The target was a PIN domain from Moraxella.

Target sequence: MTTYVIDTNVLLRYLLRDDERQYQLAKPYFISKQHNLYLPIHVLCEAVWFIKHRLKVPRCAIAALLTDLVASDNVITEKNSFDQGIAFLQNGGDFADGVIADFVCHLEDAVLLTFDKNASKIADKFNITNELL

Starting minibinder sequence: GRSSEERARELERSRRRLSIAFLEFLKAIEDAEDEDEFDELLEEMEERLEEFAGDFEELRRLAESMANAFVDRREDYIEIFEERRRS

Here is the predicted structure of the unmutated complex.
Amino acid sequence: MTTYVIDTNVLLRYLLRDDERQYQLAKPYFISKQHNLYLPIHVLCEAVWFIKHRLKVPRCAIAALLTDLVASDNVITEKNSFDQGIAFLQNGGDFADGVIADFVCHLEDAVLLTFDKNASKIADKFNITNELL
Amino acid sequence: GRSSEERARELERSRRRLSIAFLEFLKAIEDAEDEDEFDELLEEMEERLEEFAGDFEELRRLAESMANAFVDRREDYIEIFEERRRS
Repeated sequence: MTTYVIDTNVLLRYLLRDDERQYQLAKPYFISKQHNLYLPIHVLCEAVWFIKHRLKVPRCAIAALLTDLVASDNVITEKNSFDQGIAFLQNGGDFADGVIADFVCHLEDAVLLTFDKNASKIADKFNITNELL
Repeated sequence: GRSSEERARELERSRRRLSIAFLEFLKAIEDAEDEDEFDELLEEMEERLEEFAGDFEELRRLAESMANAFVDRREDYIEIFEERRRS
């Protein structure tokens, strides 16, 4: 069974539908279950960055979009990091901050250093060691 | 030299650090205003990605892919910076 590794451009064409021809080329890979689809977590973070800036939608819409995107069993991503990213979105934070927090959590002697009071508050809620400057 | 399990753990630590460097760059460009700032941040990120990839071929390819992604989308990032300046 083939696994397709999706890059940011392909993902954005599918999610934004800003180029109809490229959207139609990408769409079959996202709706078919005859293969696995790997969405690297850094690709998801970059895509969210563009979605936030292009569509200017609320956090709940971004969380729903991402959740629907990975709903099928044949769609693979870094699950712990993804879940932490969603948790940050659901608590008024950013997806990328949640992913970073998960990575910090799994490094030896690591502390999330941030100027962002909201990110620090959310990190505290999830017991992620952090230092607010 | 190292055991297979020790090398696997090192690979995963390096992958996480490499991913953090990528994401820190992505966050840093939120404040970038022009091409010069973007290019300066990109150069800094590329140096950190190379450092964290170390001698793992898989991570060197990942780091190259990450850097190339920003080069490929450079104009898209610059367009967003220009839109913010005009608003």

All structures and binding effects described here were inferred by computation, and none was observed in an experiment.

The first variant combined K27V and F81L. Put simply, it was predicted to stick about as tightly as the starting design, which remained the incumbent. K27, in the binder's first helix, had formed a salt bridge with target D97, whereas valine only grazed A96, D97 and I100. In the third helix, L81 rested against target W49, which F81 had scarcely reached. Either the changes offset each other or neither mattered much.

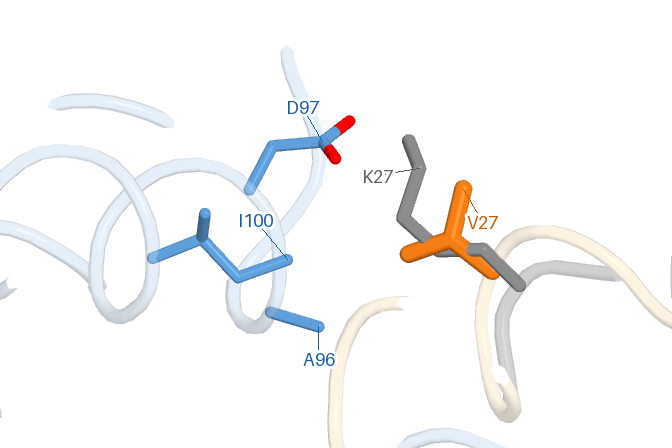
K27V beside target A96, D97 and I100, with the old side chain in gray, the new one in orange and target residues in blue. These views use one predicted model apiece and draw its polar contacts as dashes; the description keeps to bonds found in a majority of the models.

In the presence of L26I and E30K, predicted binding appeared greatly diminished, and no reliable complex emerged. Binder L26 had lain against target C45, E46 and W49, while E30 had paired with target K52 and hydrogen-bonded to H53. Isoleucine branches closer to the backbone than leucine, and lysine would put a positive charge near K52. Either could have done the damage.

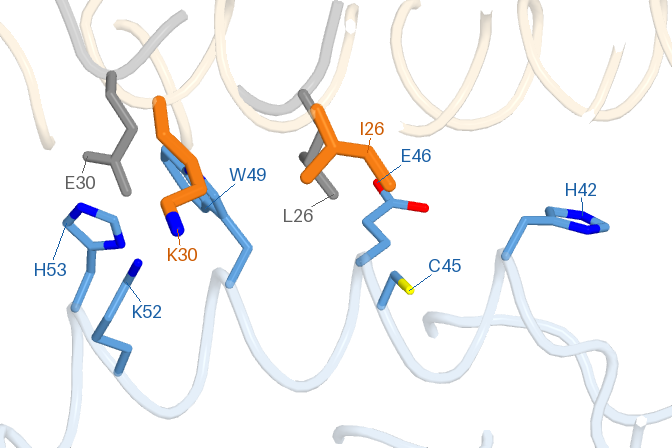
L26I and E30K, laid onto the incumbent's pose, with target H42, C45, E46, W49, K52 and H53.

Predicted affinity after E79N stood about level with that of the incumbent. The glutamate, in the binder's third helix, had formed a salt bridge with target R54, and the neutral asparagine found no lasting partner. The bridge seemed dispensable, perhaps because binder D76 also paired with R54.

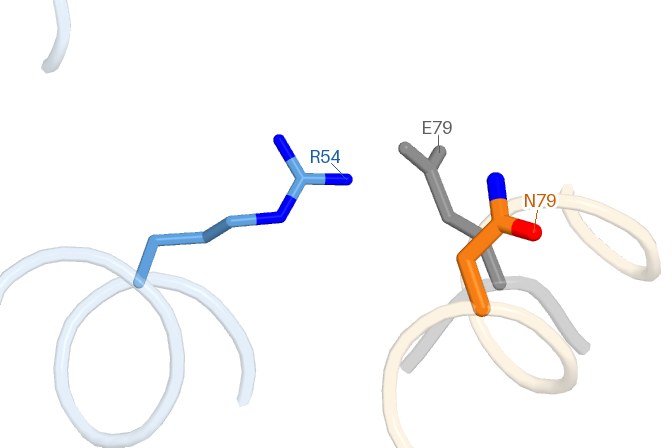
E79N near target R54.

By the model's reckoning, the variant with R73L and I80W was a weaker binder than the incumbent. Binder R73 had lain along target T8, N9, E46 and F50, with a hydrogen bond to N9 and a salt bridge to E46. Leucine kept the packing and reached L12, but could make neither polar bond. W80 retained target W49 and H53 but lost the contacts I80 had with F50 and R54. Binder D72 also came near the like-charged target D7. Any of these changes might have contributed.

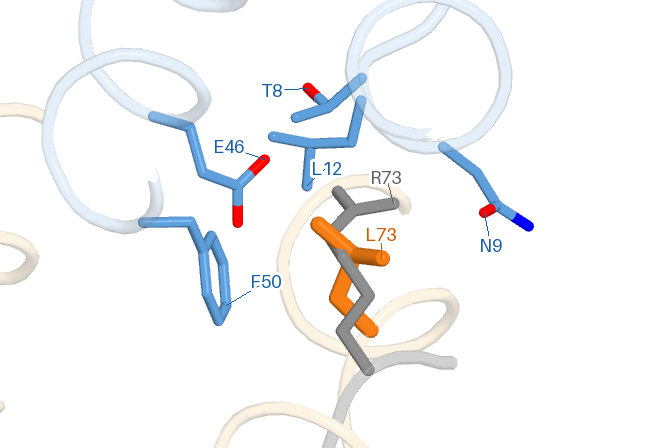
R73L among target T8, N9, L12, E46 and F50.

Carrying Y77W, the binder was severely impaired in predicted binding and could not be placed on the target with confidence. Y77, in the third helix, had hydrogen-bonded to target E46 and nestled against E46, W49 and F50. Tryptophan is also aromatic, but it is bulkier and lacks the hydroxyl, so the site probably depended on tyrosine's particular shape, its hydrogen bond or both.

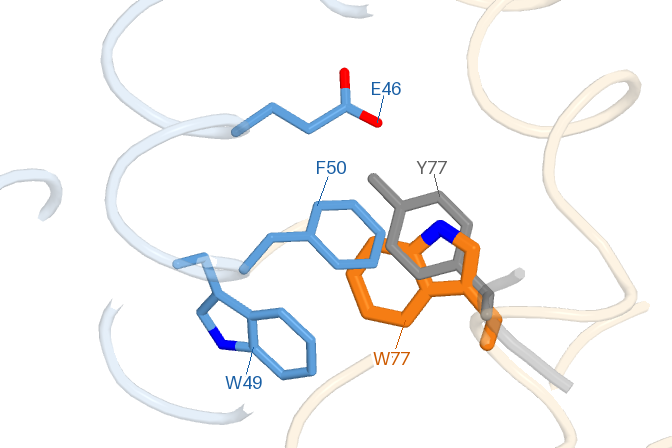
Y77W with target E46, W49 and F50.

Grafting L26A and Y77K onto the incumbent sharply loosened its modelled grip, leaving no dependable pose. Both binder positions had touched target E46 and W49. Alanine removed most of the leucine's nonpolar bulk, and lysine exchanged a flat ring for a flexible, charged chain. Their separate costs could not be told apart.

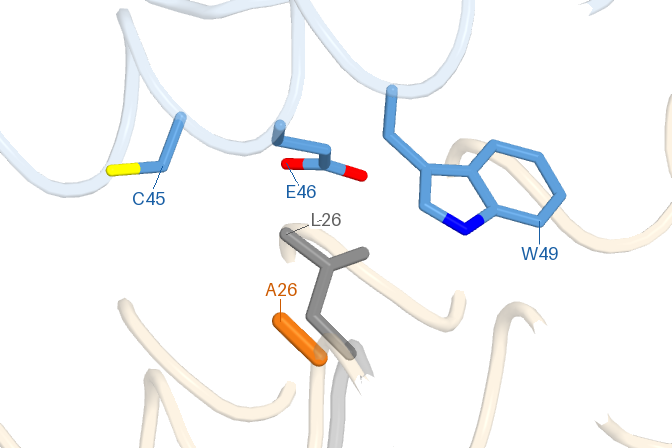
L26A, with the variant laid onto the incumbent's pose, beside target C45, E46 and W49.

Put simply, E79D left the binder expected to stick much as before. Aspartate kept the negative charge, but its shorter side chain did not sustain the salt bridge to target R54. As with asparagine, that loss had little apparent cost.

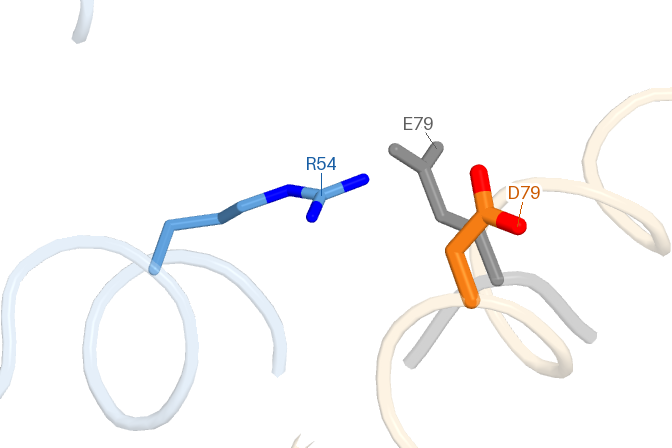
E79D near target R54.

With M66N and R73T present, computed binding appeared drastically reduced, and the complex was no longer well defined. M66, in the binder's third helix, had leaned on target H42, and asparagine offered a shorter, more polar surface. Threonine was presumably too short to replace the bonds from R73 to target N9 and E46. Both variants lacking R73 had fared badly, though each carried a second replacement.

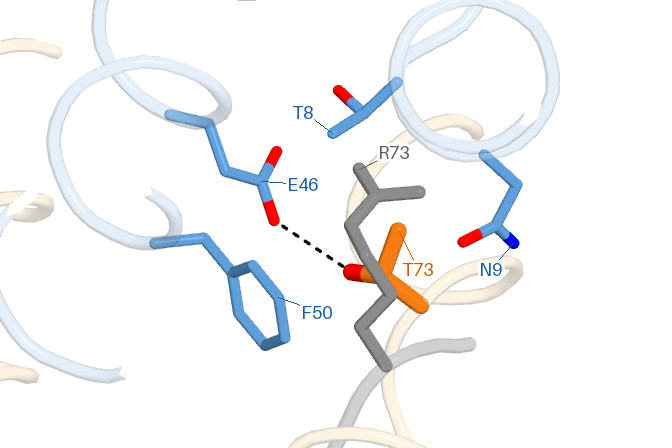
R73T with target T8, N9, E46 and F50.

Affinity after L26N was predicted to stand far below that of the incumbent, with no trustworthy pose. This variant isolated binder position 26. Asparagine is near leucine in size but polar, and its amide probably made a poor substitute for hydrocarbon against target C45 and the ring of W49.

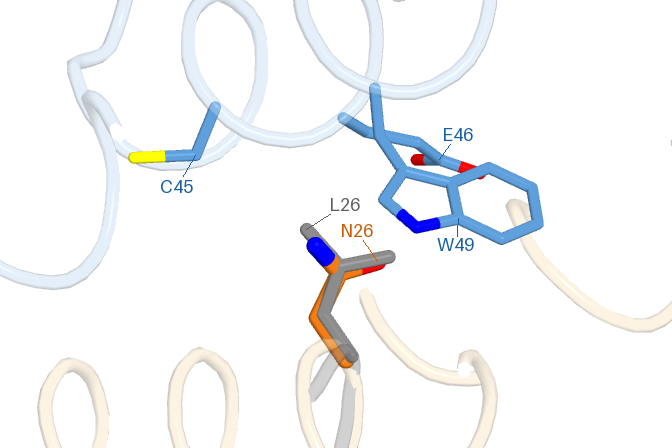
L26N facing target C45, E46 and W49.

The model rated the variant with S19Q and E79V about as good a binder as the incumbent. In the binder's first helix, Q19 kept the serine's contact with target F103 and added a hydrogen bond to target E78. V79 gave up the salt bridge to target R54. Since losing that bridge had already proved neutral, the new hydrogen bond seemed to add little.

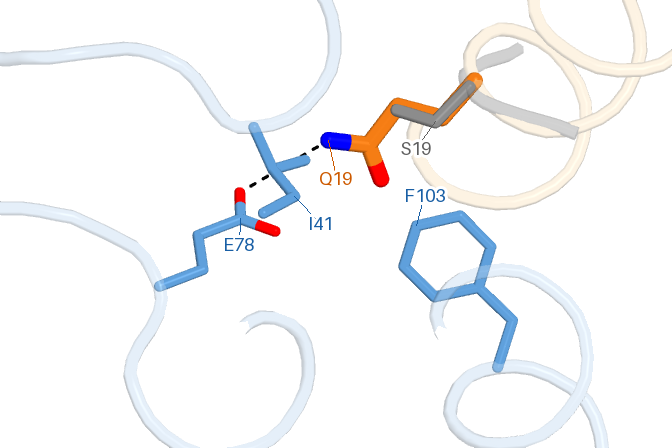
S19Q with target I41, E78 and F103.

Carrying L26T and E30A, the binder was heavily impaired in modelled binding and had no credible pose. Threonine put a short, partly polar side chain where leucine had covered target C45 and W49, and alanine could not bond to target K52 or H53. Every variant lacking L26 had fallen steeply, so the importance of E30 itself remained uncertain.

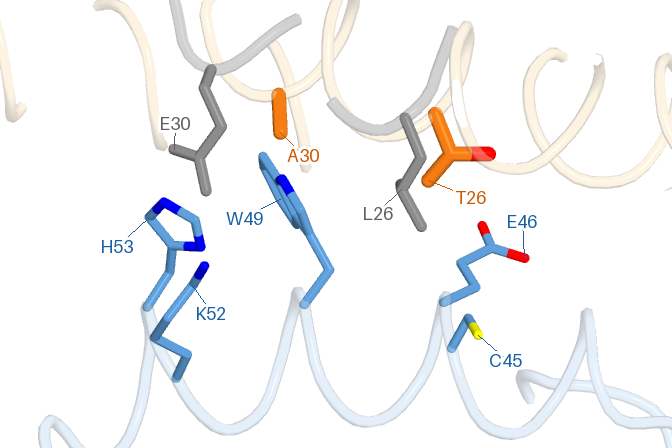
L26T and E30A, laid onto the incumbent's pose, with target C45, E46, W49, K52 and H53.

Introducing L23I improved the predicted grip on the target, and this variant became the incumbent. L23, in the binder's first helix, had sat against target C45, V99, I100 and F103. Isoleucine kept C45, V99 and I100, but touched A96 in place of F103. The two side chains match in size and are both nonpolar, so the gain plausibly came from a shape better suited to this hydrophobic patch.

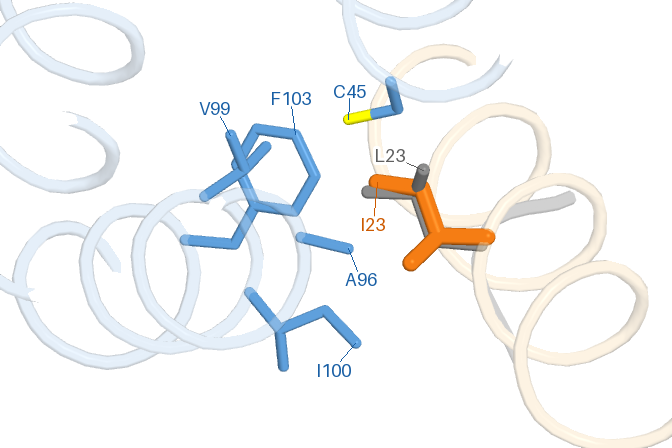
L23I among target C45, A96, V99, I100 and F103.

In plain terms, R16Y and R17Y together were predicted to make the binder stick more tightly, and both joined L23I in the incumbent. In the L23I design, binder R16 had touched target H106 and hydrogen-bonded to its backbone, while R17 had no persistent contact. Y16 lost that bond but spread across target F103, H106 and L107, and Y17 reached L107. Aromatic rings probably suited this largely nonpolar surface better than charged side chains, though neither replacement was tested alone.

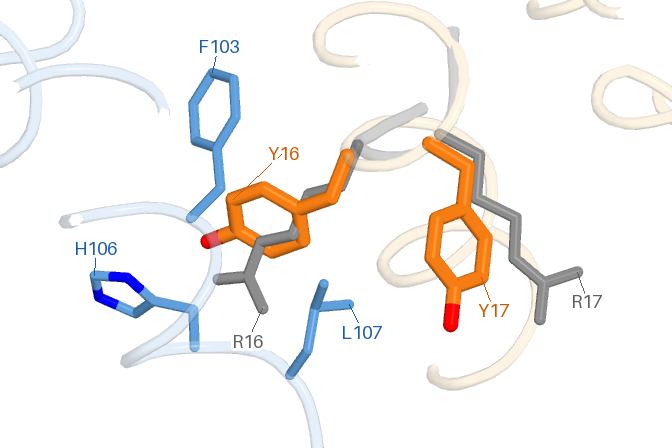
R16Y and R17Y beside target F103, H106 and L107.

In the presence of S19T, predicted binding appeared essentially unaffected, and the incumbent stayed. Threonine touched target F103 just as serine had, and binder I23 rested on target A96. The added methyl group was accommodated without evident benefit.

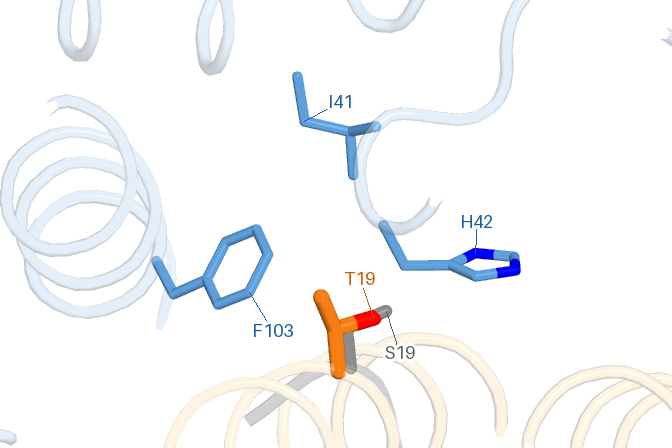
S19T with target I41, H42 and F103.

Computed affinity after I20L and I80R stood far below that of the incumbent. In the binder's first helix, L20 kept target F103 and added I100. R80 still touched target W49 and H53, but lost contact with R54, whose positive charge may have repelled it. The salt bridge from binder E79 to R54 also vanished, as did the packing of binder E30 on W49 and R73 on target E46. Arginine was a plausible cause, but I20L could not be excluded.

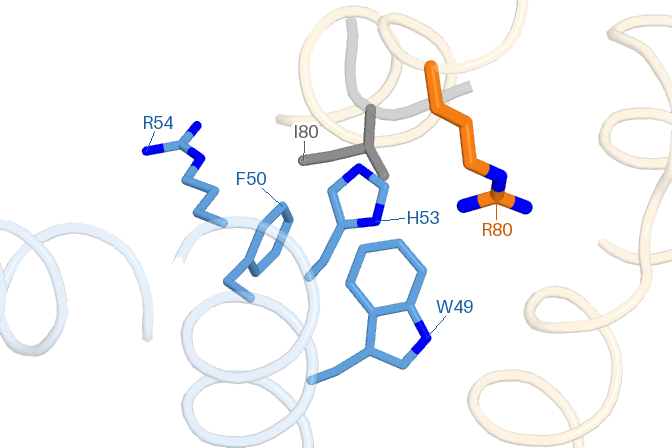
I80R with target W49, F50, H53 and R54.

By the model's estimate, the variant with S19T and L41I bound about as well as the incumbent. T19 again met target F103, and binder position 41, in the second helix, had no regular target contact with either side chain. Added packing, including binder I20 on target I100 and binder E30 on target H53, brought no clear advantage.

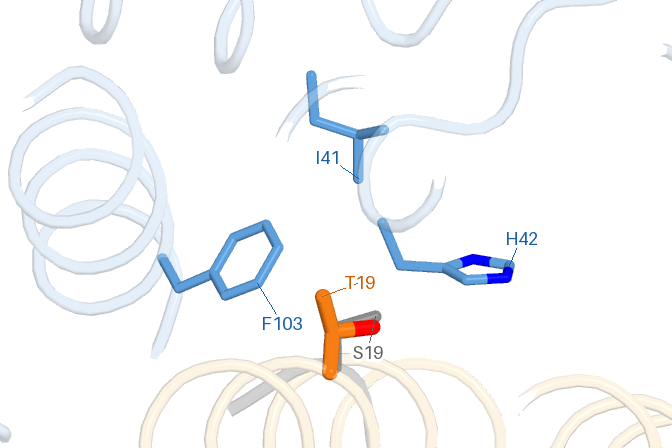
S19T beside target I41, H42 and F103.

Bearing M66F and F81Y, the binder was roughly unchanged in predicted binding. F66 lay on target H42 as methionine had, suggesting room for different large nonpolar groups. Y81 lost the faint contact F81 had with target W49. Elsewhere, binder E83 gained a salt bridge to target R54, while binder F22 and E30 lost packing on target E46 and W49, respectively.

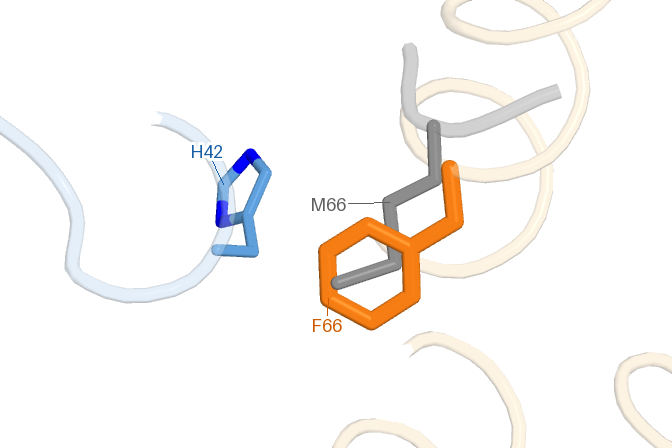
M66F against target H42.

Adding D72N to the incumbent left its modelled grip about the same. This third-helix position adjoined binder R73, but neither aspartate nor asparagine engaged the target consistently, so its charge appeared unimportant here.

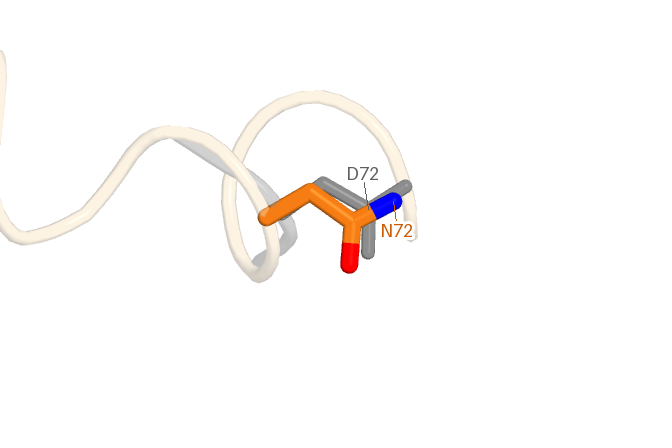
D72N, with no target residue close enough to be drawn.

Put simply, S19T with M45L was predicted to make the binder stick more tightly, and both were carried forward. T19 kept the contact with target F103, while binder position 45, in the second helix, had no sustained target contact as methionine or leucine. S19T alone had been neutral, which pointed to M45L or the combination. The contacts did not explain the gain, although an effect on the packing of the binder's own helices was conceivable.

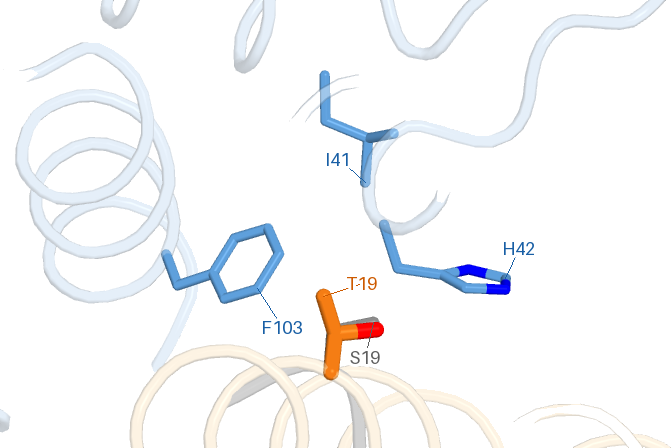
S19T near target I41, H42 and F103.

This variant was the best overall. With R16Y, R17Y, S19T, L23I and M45L, it was predicted to bind far better than the starting design, through a confidently modelled interface.

Final sequence: GRSSEERARELERSRYYLTIAFIEFLKAIEDAEDEDEFDELLEELEERLEEFAGDFEELRRLAESMANAFVDRREDYIEIFEERRRS

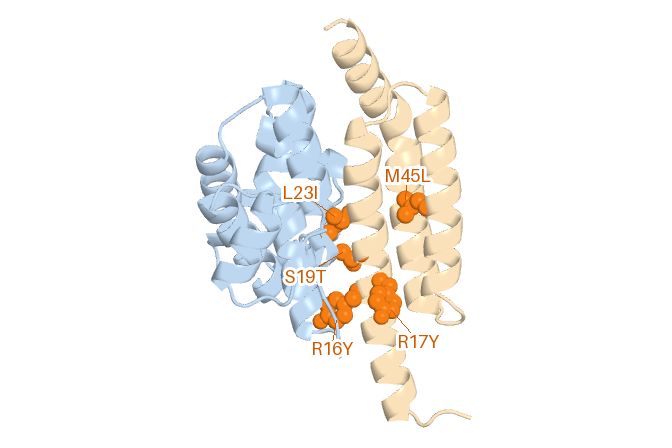
The final complex, with the target in pale blue, the binder in pale orange and side chains that differ from the start as orange spheres.

Taken together, the predictions favored closely fitted nonpolar side chains on the binder's first helix: leucine at 26 against target C45 and W49, and isoleucine at 23 against C45, A96, V99 and I100. They also favored tyrosines at 16 and 17 as a pair, although only Y16 retained contact with target F103, H106 and L107 in the final model.

On the third helix, they favored tyrosine at 77, bonding to target E46 and packing on W49 and F50. On the evidence of paired replacements, they also favored arginine at 73 for target N9 and E46, and isoleucine at 80 for W49, F50 and H53. Binder positions 19, 72 and 79 were tolerant, and the salt bridge from 79 was expendable.

The clearest things to avoid were asparagine at binder position 26 and tryptophan at 77. Other departures from L26, the loss of E30 or R73, and bulky or positive residues at 80 all accompanied weaker predicted binding, though never in isolation.